The target is an MmcQ/YjbR family DNA-binding protein from Actinomycetota.

Target sequence: MPNWDDVVRIGSGLPEVEESTWYRTPSLKVRGKGFARLRTEDSAPDTGLVLMCSLEEKEALLASGDPAFFTTPHYDGYGAILVDLDRVDPQQLAELVEEAWRRKAPATVVRHHDG

Starting minibinder sequence: SPVAKILGYIRRLVQKYQRRAREEGHQGRRELKRKLKRFLRSLYRYRSLVRADPSLTEAERAADLFALNAAIANNERILREVQAQIAAEQ

Modelled complex:
């Protein structure tokens, strides 16, 4: 099963990524912009992950029927998808972490990464 | 149906990225390729979930798999086309 250490490993392979905290939760940032955060709310397991995501692609993930993807009222209308790390496919997780990074990284950083 | 809804979302997203590929040249084509690979991975996983879903009747499963396989084949074709376009640029 993937965990937060796996998310950090994936993110650390991307340019300009740093581990940080956001509201006392572990997070990943690129140039000061958060793109991944481990959710630690009282009602959620510590395997809850928040990833920045376009609203259009969020709706596709939610409609997929894969129980790994969900949202809450707090995140309705926000460009973030919630991921159950106990259920998510590891390859899919790696792809979504990179997509979250692309959404928050400066265009110059993304272009240099893409070559 | 849930499958039809997902396929509708993916179809609209692919059409959006195809338009961007026509408008934004090399960068748009690279974007379309990356998005298609991710969408196909999602479709392959959803197909596996449908195959294993005990709540579906045989008829429901067959109909869902037919629609999924058609969408997968179409998106695989688009991916091959954009890969060929990118290769031709090099």
């Amino acid at each position: 099963m993937p965990n937060w250490d796996d998310v950090v490993r994936i993110g650390s392979g991307l340019p300009e990524v740093e581990e940080s905290t956001w509201y006392r939760t572990p997070s990943l940032k690129v140039r000061g912009k958060g793109f991944a955060r481990l959710r630690t709310e009282d009602s959620a397991p510590d395997t809850g992950l928040v990833l920045m995501c376009s609203l259009e692609e969020k709706e596709a993930l939610l409609a997929s029927g894969d129980p790994a993807f969900f949202t809450t009222p707090h995140y309705d209308g926000y460009g973030a998808i919630l991921v159950d790390l106990d259920r998510v496919d590891p390859q899919q997780l790696a792809e979504l972490v990179e997509e979250a990074w692309r959404r928050k990284a400066p265009a110059t950083v993304v272009r240099h990464h893409d070559g | 149906s849930p499958v039809a809804k997902i396929l509708g979302y993916i179809r609209r997203l692919v059409q959006k990225y195809q338009r961007r590929a026509r408008e934004e040249g090399h960068q748009g084509r690279r974007e379309l390729k990356r998005k298609l690979k991710r969408f196909l991975r999602s479709l392959y996983r959803y197909r596996s979930l449908v195959r294993a879903d005990p709540s579906l009747t045989e008829a429901e499963r067959a109909a869902d798999l037919f629609a999924l396989n058609a969408a997968i084949a179409n998106n695989e074709r688009i991916l091959r086309e954009v890969q060929a376009q990118i290769a031709a640029e090099q």

All structures and binding outcomes here are computed, and none has been measured in an experiment.

Step 1 makes the mutation R38->I in the binder's second helix, and the variant ranks higher than the starting design. The arginine forms salt bridges with the target's E57 and E99 and lies against E95, L96 and E99. Isoleucine gives up the bridges but stays in contact with E95 and E99. Nearby, the binder's R41 picks up target Q92, while its R45 loses touch with target D89.

Losing salt bridges sounds costly, but the binder's K35 already pairs with the same glutamates. A compact hydrophobic residue may be a better fit against the carbon-rich stems of the target's side chains than another positive charge. I38 is carried forward.

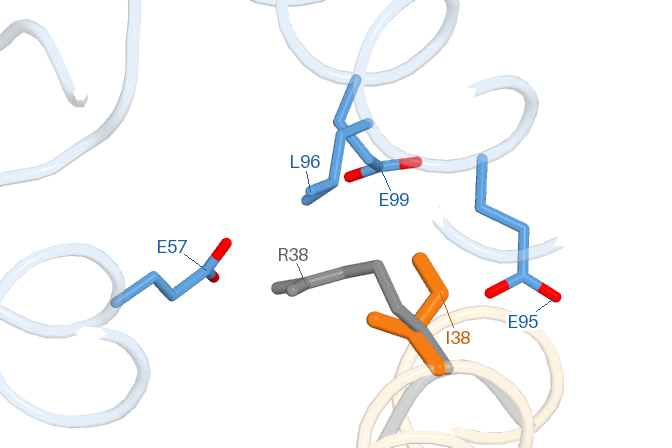
R38->I with target residues E57, E95, L96 and E99, showing the old side chain in gray, the new one in orange and the target's residues in blue. Here and below, any dashes link polar atoms that lie close in one sampled model; the text counts only contacts that most of the models share.

Step 2 tries L13->H in the first helix, and computed binding goes down sharply. In the best design so far, the leucine rests against the target's E56 and E57. With histidine, the binder cannot be placed reliably on the target, so there are no new contacts to read. One plausible explanation is that a rigid, polar ring fits poorly where leucine covers the nonpolar parts of the glutamates. L13 stays.

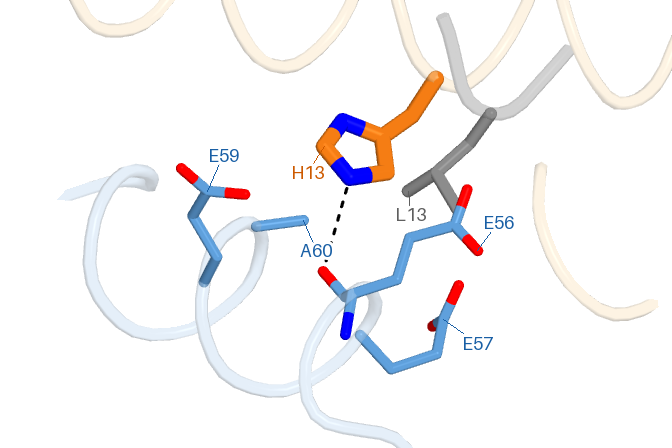
L13->H beside the target's E56, E57, E59 and A60.

Step 3 combines L13->A in the first helix with R41->K in the second, and the pair ranks lower than the best design so far. Alanine still reaches target E56 but no longer E57. Lysine preserves the salt bridge to target E95 and the contact with Q92, but lacks arginine's close packing against Q91 and E95.

The whole binder also shifts. Its I10 and F39 settle against target A60, while its I6 and Y9 give up part of their hold. Both new side chains are smaller than the ones they replace, and either could account for the decline. Neither is kept.

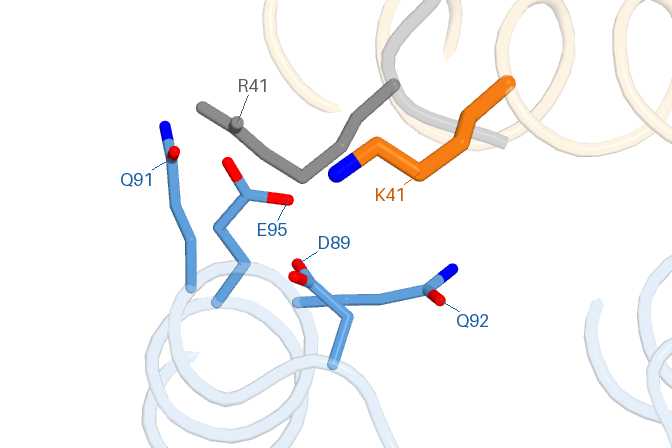
R41->K among target residues D89, Q91, Q92 and E95.

In step 4, I6->R and K35->A together are predicted to impair binding severely. Before the change, I6 on the first helix sits against the target's A63 and S64, and K35 on the second forms salt bridges with target E57 and E99. Afterward, no trustworthy bound arrangement emerges. Putting a long, charged side chain on a small, uncharged patch could be harmful, as could removing a positive charge from between glutamates. This variant cannot separate the effects, and it is dropped.

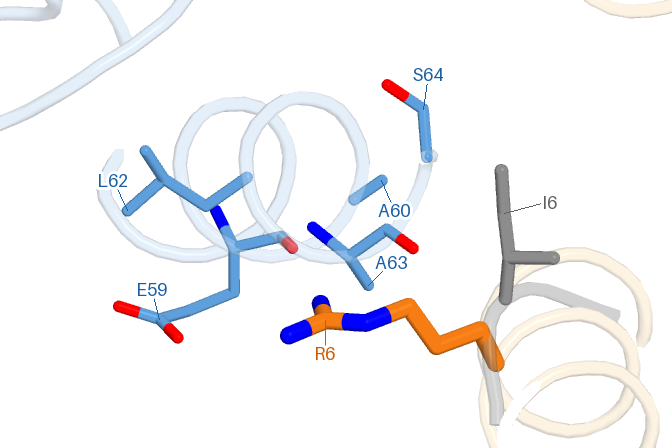
I6->R, with the variant overlaid on the earlier design's pose, near target E59, A60, L62, A63 and S64.

Step 5 changes the first helix with Y17->T, and the design ranks worse. Tyrosine makes a hydrogen bond to the target's E57, whereas threonine has no consistent partner on the target. Both carry a hydroxyl group, so the likely difference is reach: tyrosine holds it much farther from the backbone. New contacts elsewhere, including binder I38 with target L96 and binder F39 with target A60, do not make up the difference. The tyrosine remains.

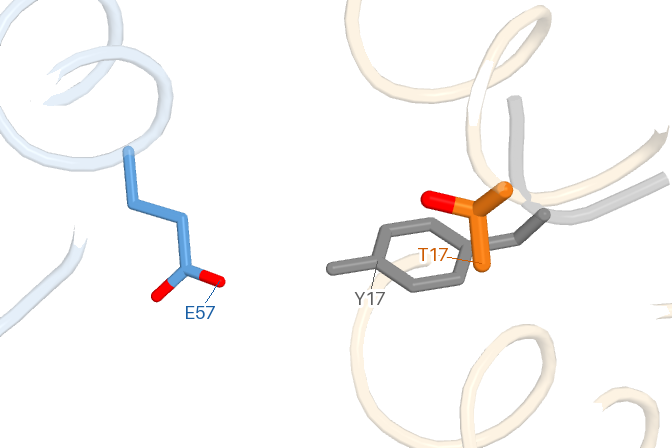
Y17->T next to the target's E57.

Step 6 pairs K16->I in the first helix with K35->L in the second, and the result ranks far lower. The binder's K16 had a salt bridge to target E56, and its K35 had bridges to target E57 and E99. Hydrophobic replacements cannot pair with these charges, and the prediction no longer settles on a dependable complex. Both lysines are retained. Since step 4 also removes K35 and fares as badly, that residue looks important, although each time a second mutation could be responsible.

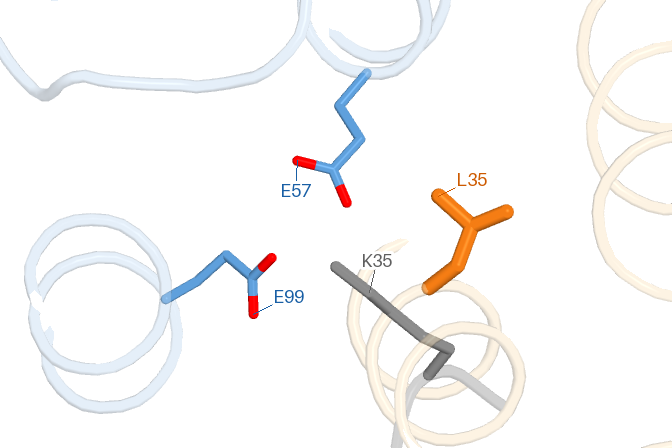
K35->L with the target glutamates E57 and E99.

Step 7 introduces I6->L and Y9->I, about a turn apart on the first helix, and computed binding goes up. Leucine maintains position 6's contacts with target A63 and S64 and adds A60. At position 9, isoleucine lies against target E59 and A60 as tyrosine did, but lets go of A63, which the binder's K5 now touches.

Alanines offer a low, nonpolar surface, and these medium-sized aliphatic side chains may fit over it more neatly than the previous pair. The credit cannot be assigned to either mutation alone. Both join I38 in the best design so far.

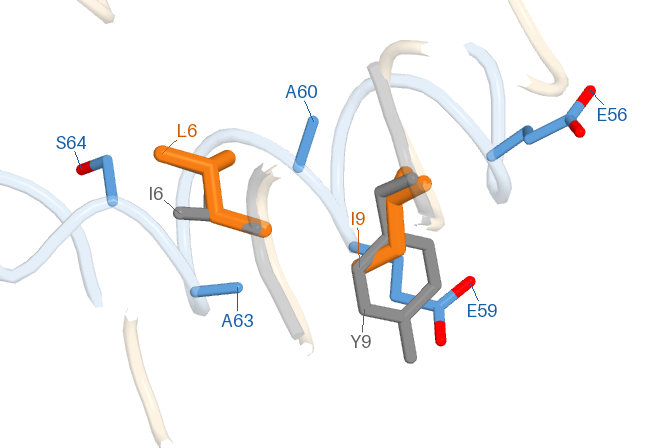
Y9->I and I6->L facing target residues E56, E59, A60, A63 and S64.

With R30->L in the second helix, step 8 leaves the ranking about where it was. Arginine lies against the target's D114 and hydrogen-bonds to its backbone, while leucine only grazes that residue. Elsewhere, binder L49 moves its contact from target D66 to G65. The hydrogen bond, made almost at the end of the target chain, seems to contribute little. With no gain from the swap, R30 stays.

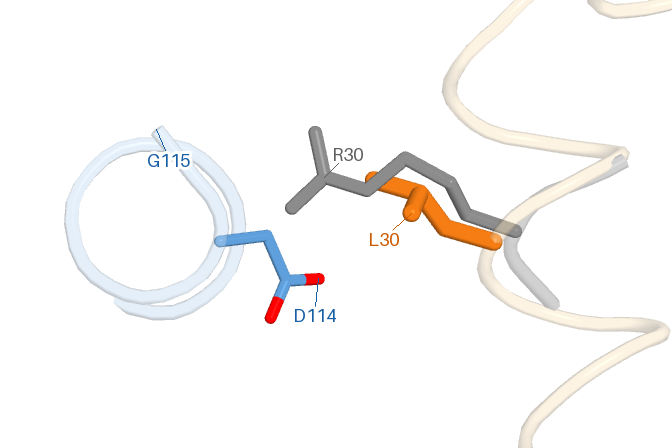
R30->L near the target's D114 and G115.

Step 9 tests R45->M, farther along the same helix, and predicted binding is essentially unchanged. The arginine forms a salt bridge with D66 in a target loop. Methionine is long but uncharged, and makes only glancing contact with target D66, D89 and Q92. The binder's L49 also loses D66, and its R41 loses a hydrogen bond to target Q91. The bridge appears dispensable, perhaps because water competes well for charges on a loop. The mutation is not adopted.

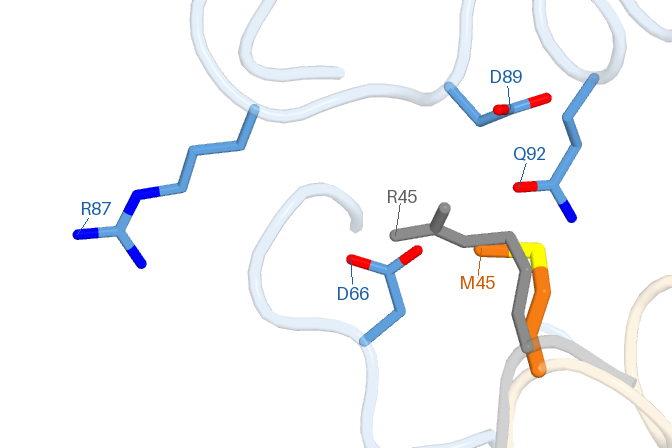
R45->M alongside target D66, R87, D89 and Q92.

Step 10 brings together L13->N in the first helix and L49->Q in the second, and it ranks much worse. Asparagine touches target E56 but loses leucine's contact with E57. At position 49, packing against target D66 gives way to a faint brush with S64, G65 and D66. Other contacts go too, including binder L6 with target A60 and binder I38 with target E95.

Each mutation replaces a hydrophobic side chain with a polar amide, which is costlier to shield from water. The outcome fits the sensitivity of position 13 in step 2, though Q49 may share the blame. Both leucines stay.

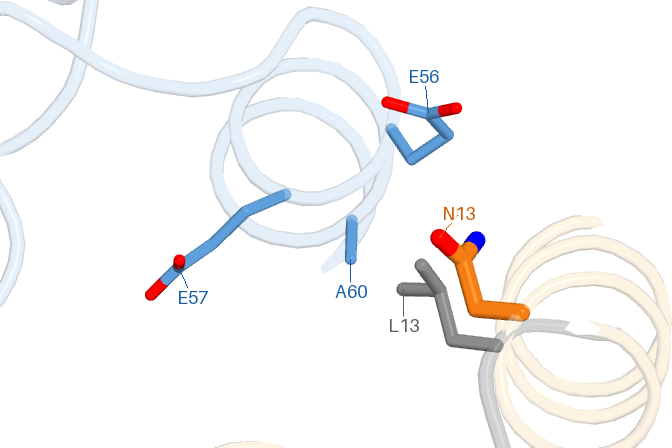
L13->N with target residues E56, E57 and A60.

Step 11 makes the second-helix mutation R45->K, which ranks about level with the best design so far. Lysine preserves the salt bridge to target D66 and also nestles against that residue, while the hydrogen bond from binder R41 to target Q91 disappears. Arginine, methionine and lysine all fare alike here, suggesting that the position tolerates long side chains with or without a charge. R45 is left in place.

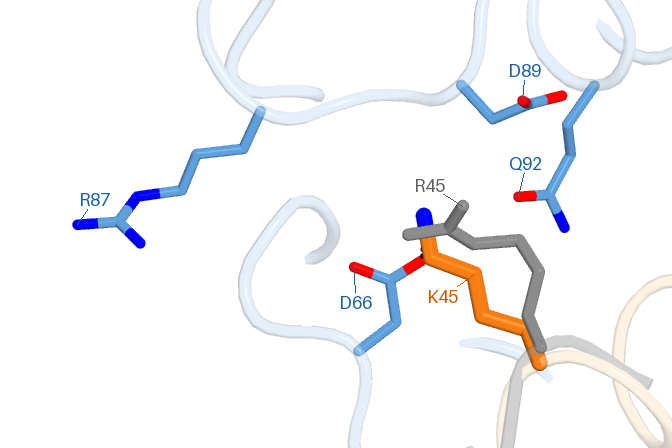
R45->K and the target's D66, R87, D89 and Q92.

In step 12, the mutations are L13->R and R34->Q, and computed binding falls steeply. L13 had been resting on target E56 and E57. R34, on the second helix, had a salt bridge to target E99 and lay against the like-charged target R102. The variant's position on the target is too uncertain to assign contacts.

On charge alone, both changes have some appeal, since one puts arginine beside glutamates and the other removes a possible repulsion. Losing the leucine's packing, the E99 bridge or both presumably outweighs any such benefit. The pair is discarded.

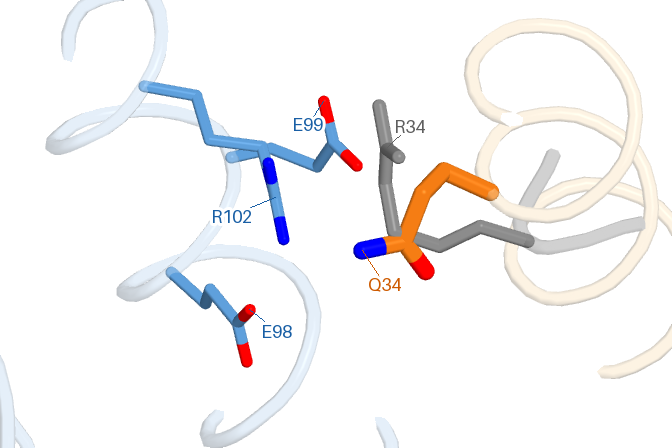
R34->Q beside target residues E98, E99 and R102.

Step 13 puts Y46->R into the second helix and is predicted to improve binding. Tyrosine leans on the target's S64 and G65, where a helix gives way to a loop. Arginine instead donates a hydrogen bond to the backbone of target A63. Backbone carbonyls at the end of a helix often lack partners, which may make this a good spot for a long, positively charged donor.

The rest of the interface adjusts as well. Binder Y17 packs against target E57, binder I38 meets target L96, and binder R41 gains a salt bridge to target D89. Some contacts are lost, including the hydrogen bond from binder S42 to target Q92, so the benefit may reflect the overall rearrangement. R46 becomes part of the best design so far.

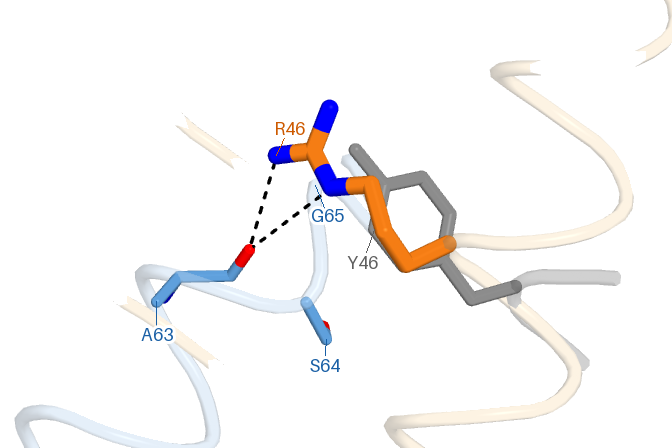
Y46->R at the target's A63, S64 and G65.

Step 14 tries L6->H in the first helix, with no appreciable change in rank. Histidine holds on to target A63 and S64 but misses leucine's contact with A60. Among other small exchanges, the binder's K16 takes over from its R12 in the salt bridge to target E56. The ring apparently provides enough surface to stand in for leucine here, which it fails to do at position 13. The design keeps L6.

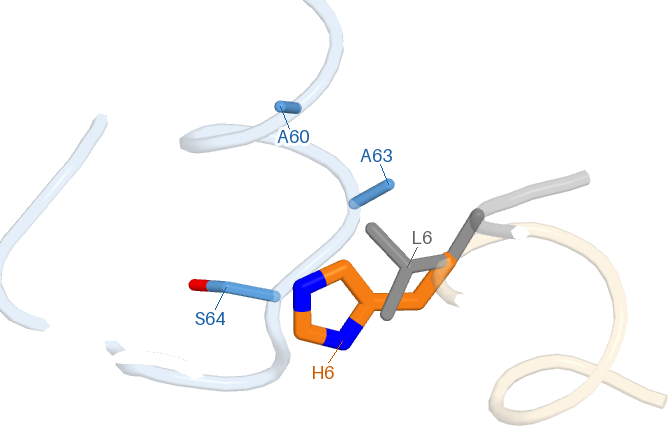
L6->H against target A60, A63 and S64.

At the same position, step 15 makes L6->S, and the variant ranks lower. Leucine spans the target's A60, A63 and S64, but serine reaches only A63. Binder R12 and K16 gain salt bridges to target E59 and E56, respectively, while the contacts that binder Y17, I38 and R41 acquired in step 13 fall away. Because the polar histidine is tolerated, serine's small size is a more likely problem than its polarity. Leucine is retained.

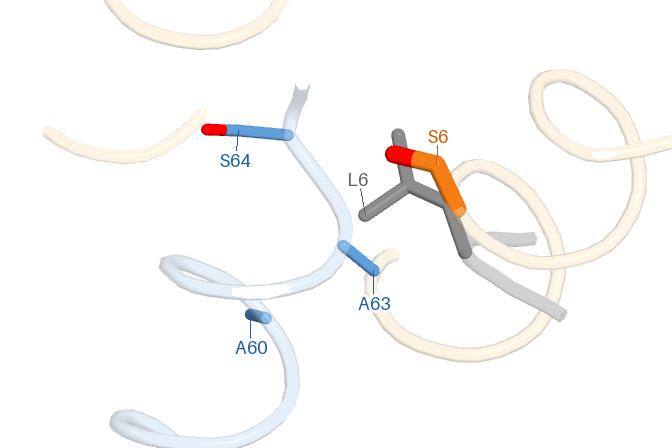
L6->S with the target's A60, A63 and S64.

Step 16 introduces K5->R near the start of the first helix, and computed binding holds steady. Lysine only skims the target's E59, whereas arginine forms a salt bridge with it. A charge pair at the edge of an interface may earn little more than it costs in lost hydration and side-chain freedom, which could explain why the new bridge brings no advantage. K5 remains.

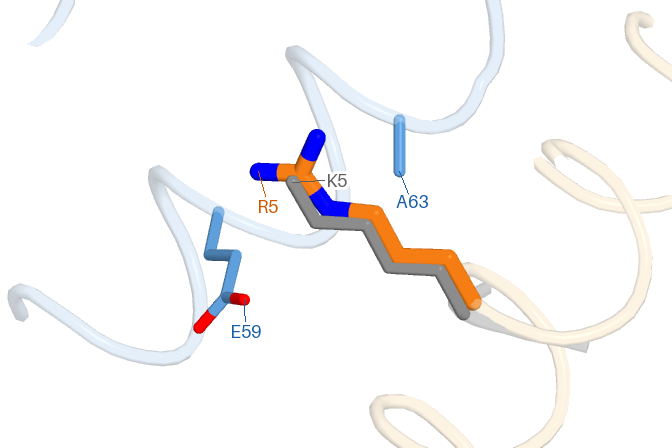
K5->R near target residues E59 and A63.

Step 17 places S42->L in the second helix, and the two designs rank about equally. Serine makes scant contact with the target's A60, L61 and S64, and leucine fits snugly against them. At the same time, binder Y17 and I38 lose their packing against target E57 and L96, respectively, and binder R46 loses its hydrogen bond to the target backbone. The local gain seems to be offset by these losses, and the mutation is not carried forward.

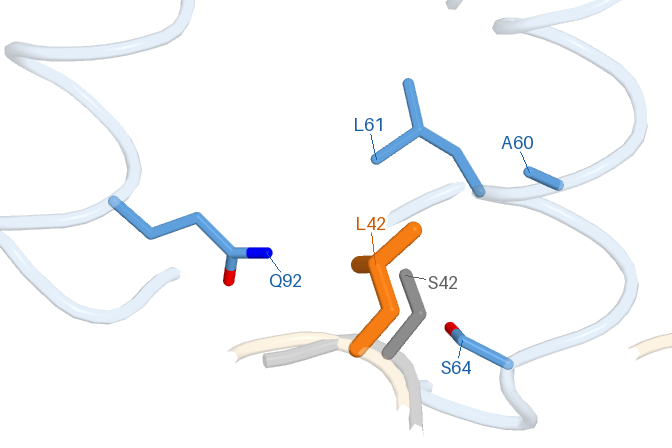
S42->L among the target's A60, L61, S64 and Q92.

In step 18, K16->R on the first helix makes little difference to predicted binding. In the best design so far, K16 has no lasting contact with the target. Arginine reaches target E56 to form a salt bridge, and binder F39 comes up against target E57. The binder's R12 already pairs with E56 before this change, so another positive partner may be redundant. The lysine stays.

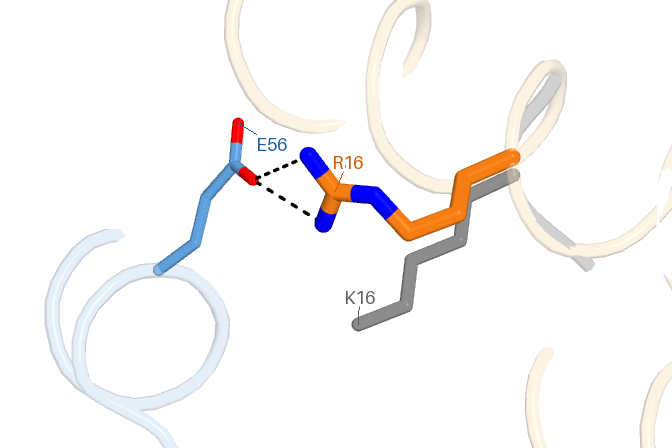
K16->R next to target E56.

Step 19 makes R46->K in the second helix, and computed binding goes down. Where arginine hydrogen-bonds to the backbone of target A63, lysine bonds to the backbone of S64 and rests against that residue. The packing of binder Y17 on target E57 and of binder I38 on target L96 is lost, along with the salt bridge from binder R41 to target D89. Both side chains are positive, so arginine's advantage probably comes from its reach and hydrogen-bonding geometry. R46 is kept.

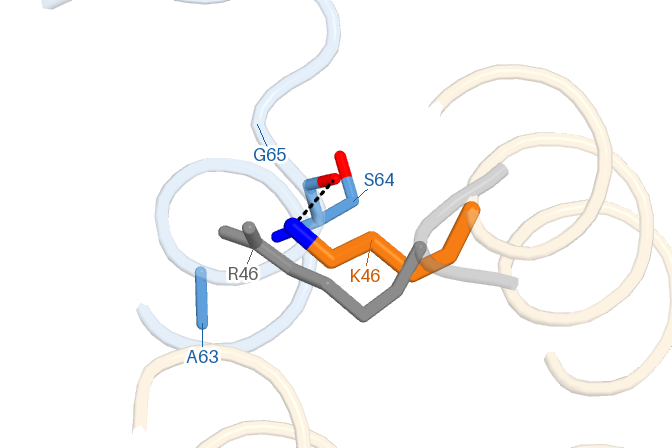
R46->K with target residues A63, S64 and G65.

The best design overall is the one from step 13, carrying I6->L, Y9->I, R38->I and Y46->R. It ranks far higher than the starting design, and its interface is predicted with confidence.

Final sequence: SPVAKLLGIIRRLVQKYQRRAREEGHQGRRELKRKLKIFLRSLYRRRSLVRADPSLTEAERAADLFALNAAIANNERILREVQAQIAAEQ

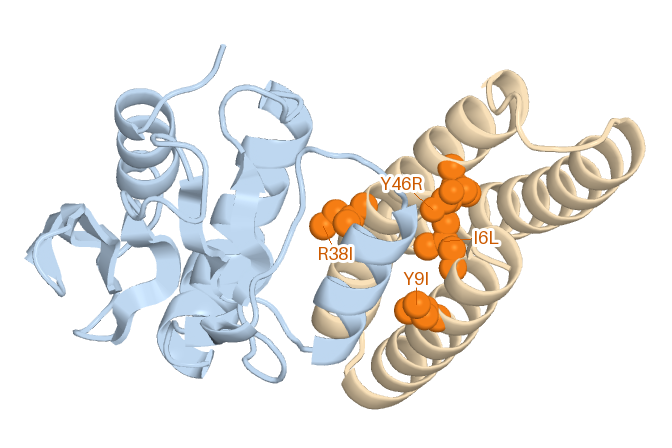
The whole final complex, with the target in pale blue, the binder in pale orange and the side chains that differ from the start as orange spheres.

Against this target, the predictions favor a binder that combines aliphatic packing with well-placed polar side chains. On the first helix, the clearest preference is for leucine at position 13, against target E56 and E57. Every variant that replaces it ranks lower, although only histidine is tested alone. Binder L6 and I9 are favored as a pair over the target's E59, A60, A63 and S64, and position 6 appears to need some bulk, accepting histidine but not serine. At binder position 17, tyrosine supplies the reach to hydrogen-bond with target E57.

On the second helix, the predictions favor isoleucine over arginine at position 38, against target L96 and E99, and arginine over tyrosine or lysine at position 46, where it meets the backbone of target A63. The binder's R34, K35 and R41 provide positive partners for the target's E57, D89, E95 and E99. They look worth preserving, especially K35, with the caveat that each is changed only alongside another residue. Binder positions 5, 16, 30, 42 and 45 are more forgiving of the single substitutions tried.

The changes to avoid, according to these predictions, are putting small or polar residues at binder position 13, shortening the side chains at 6 and 17, and stripping away the positive charge that faces target E57 and E99. Extra salt bridges are not enough to raise the ranking, even on this acidic surface, where a side chain's shape and reach appear to matter at least as much as its charge.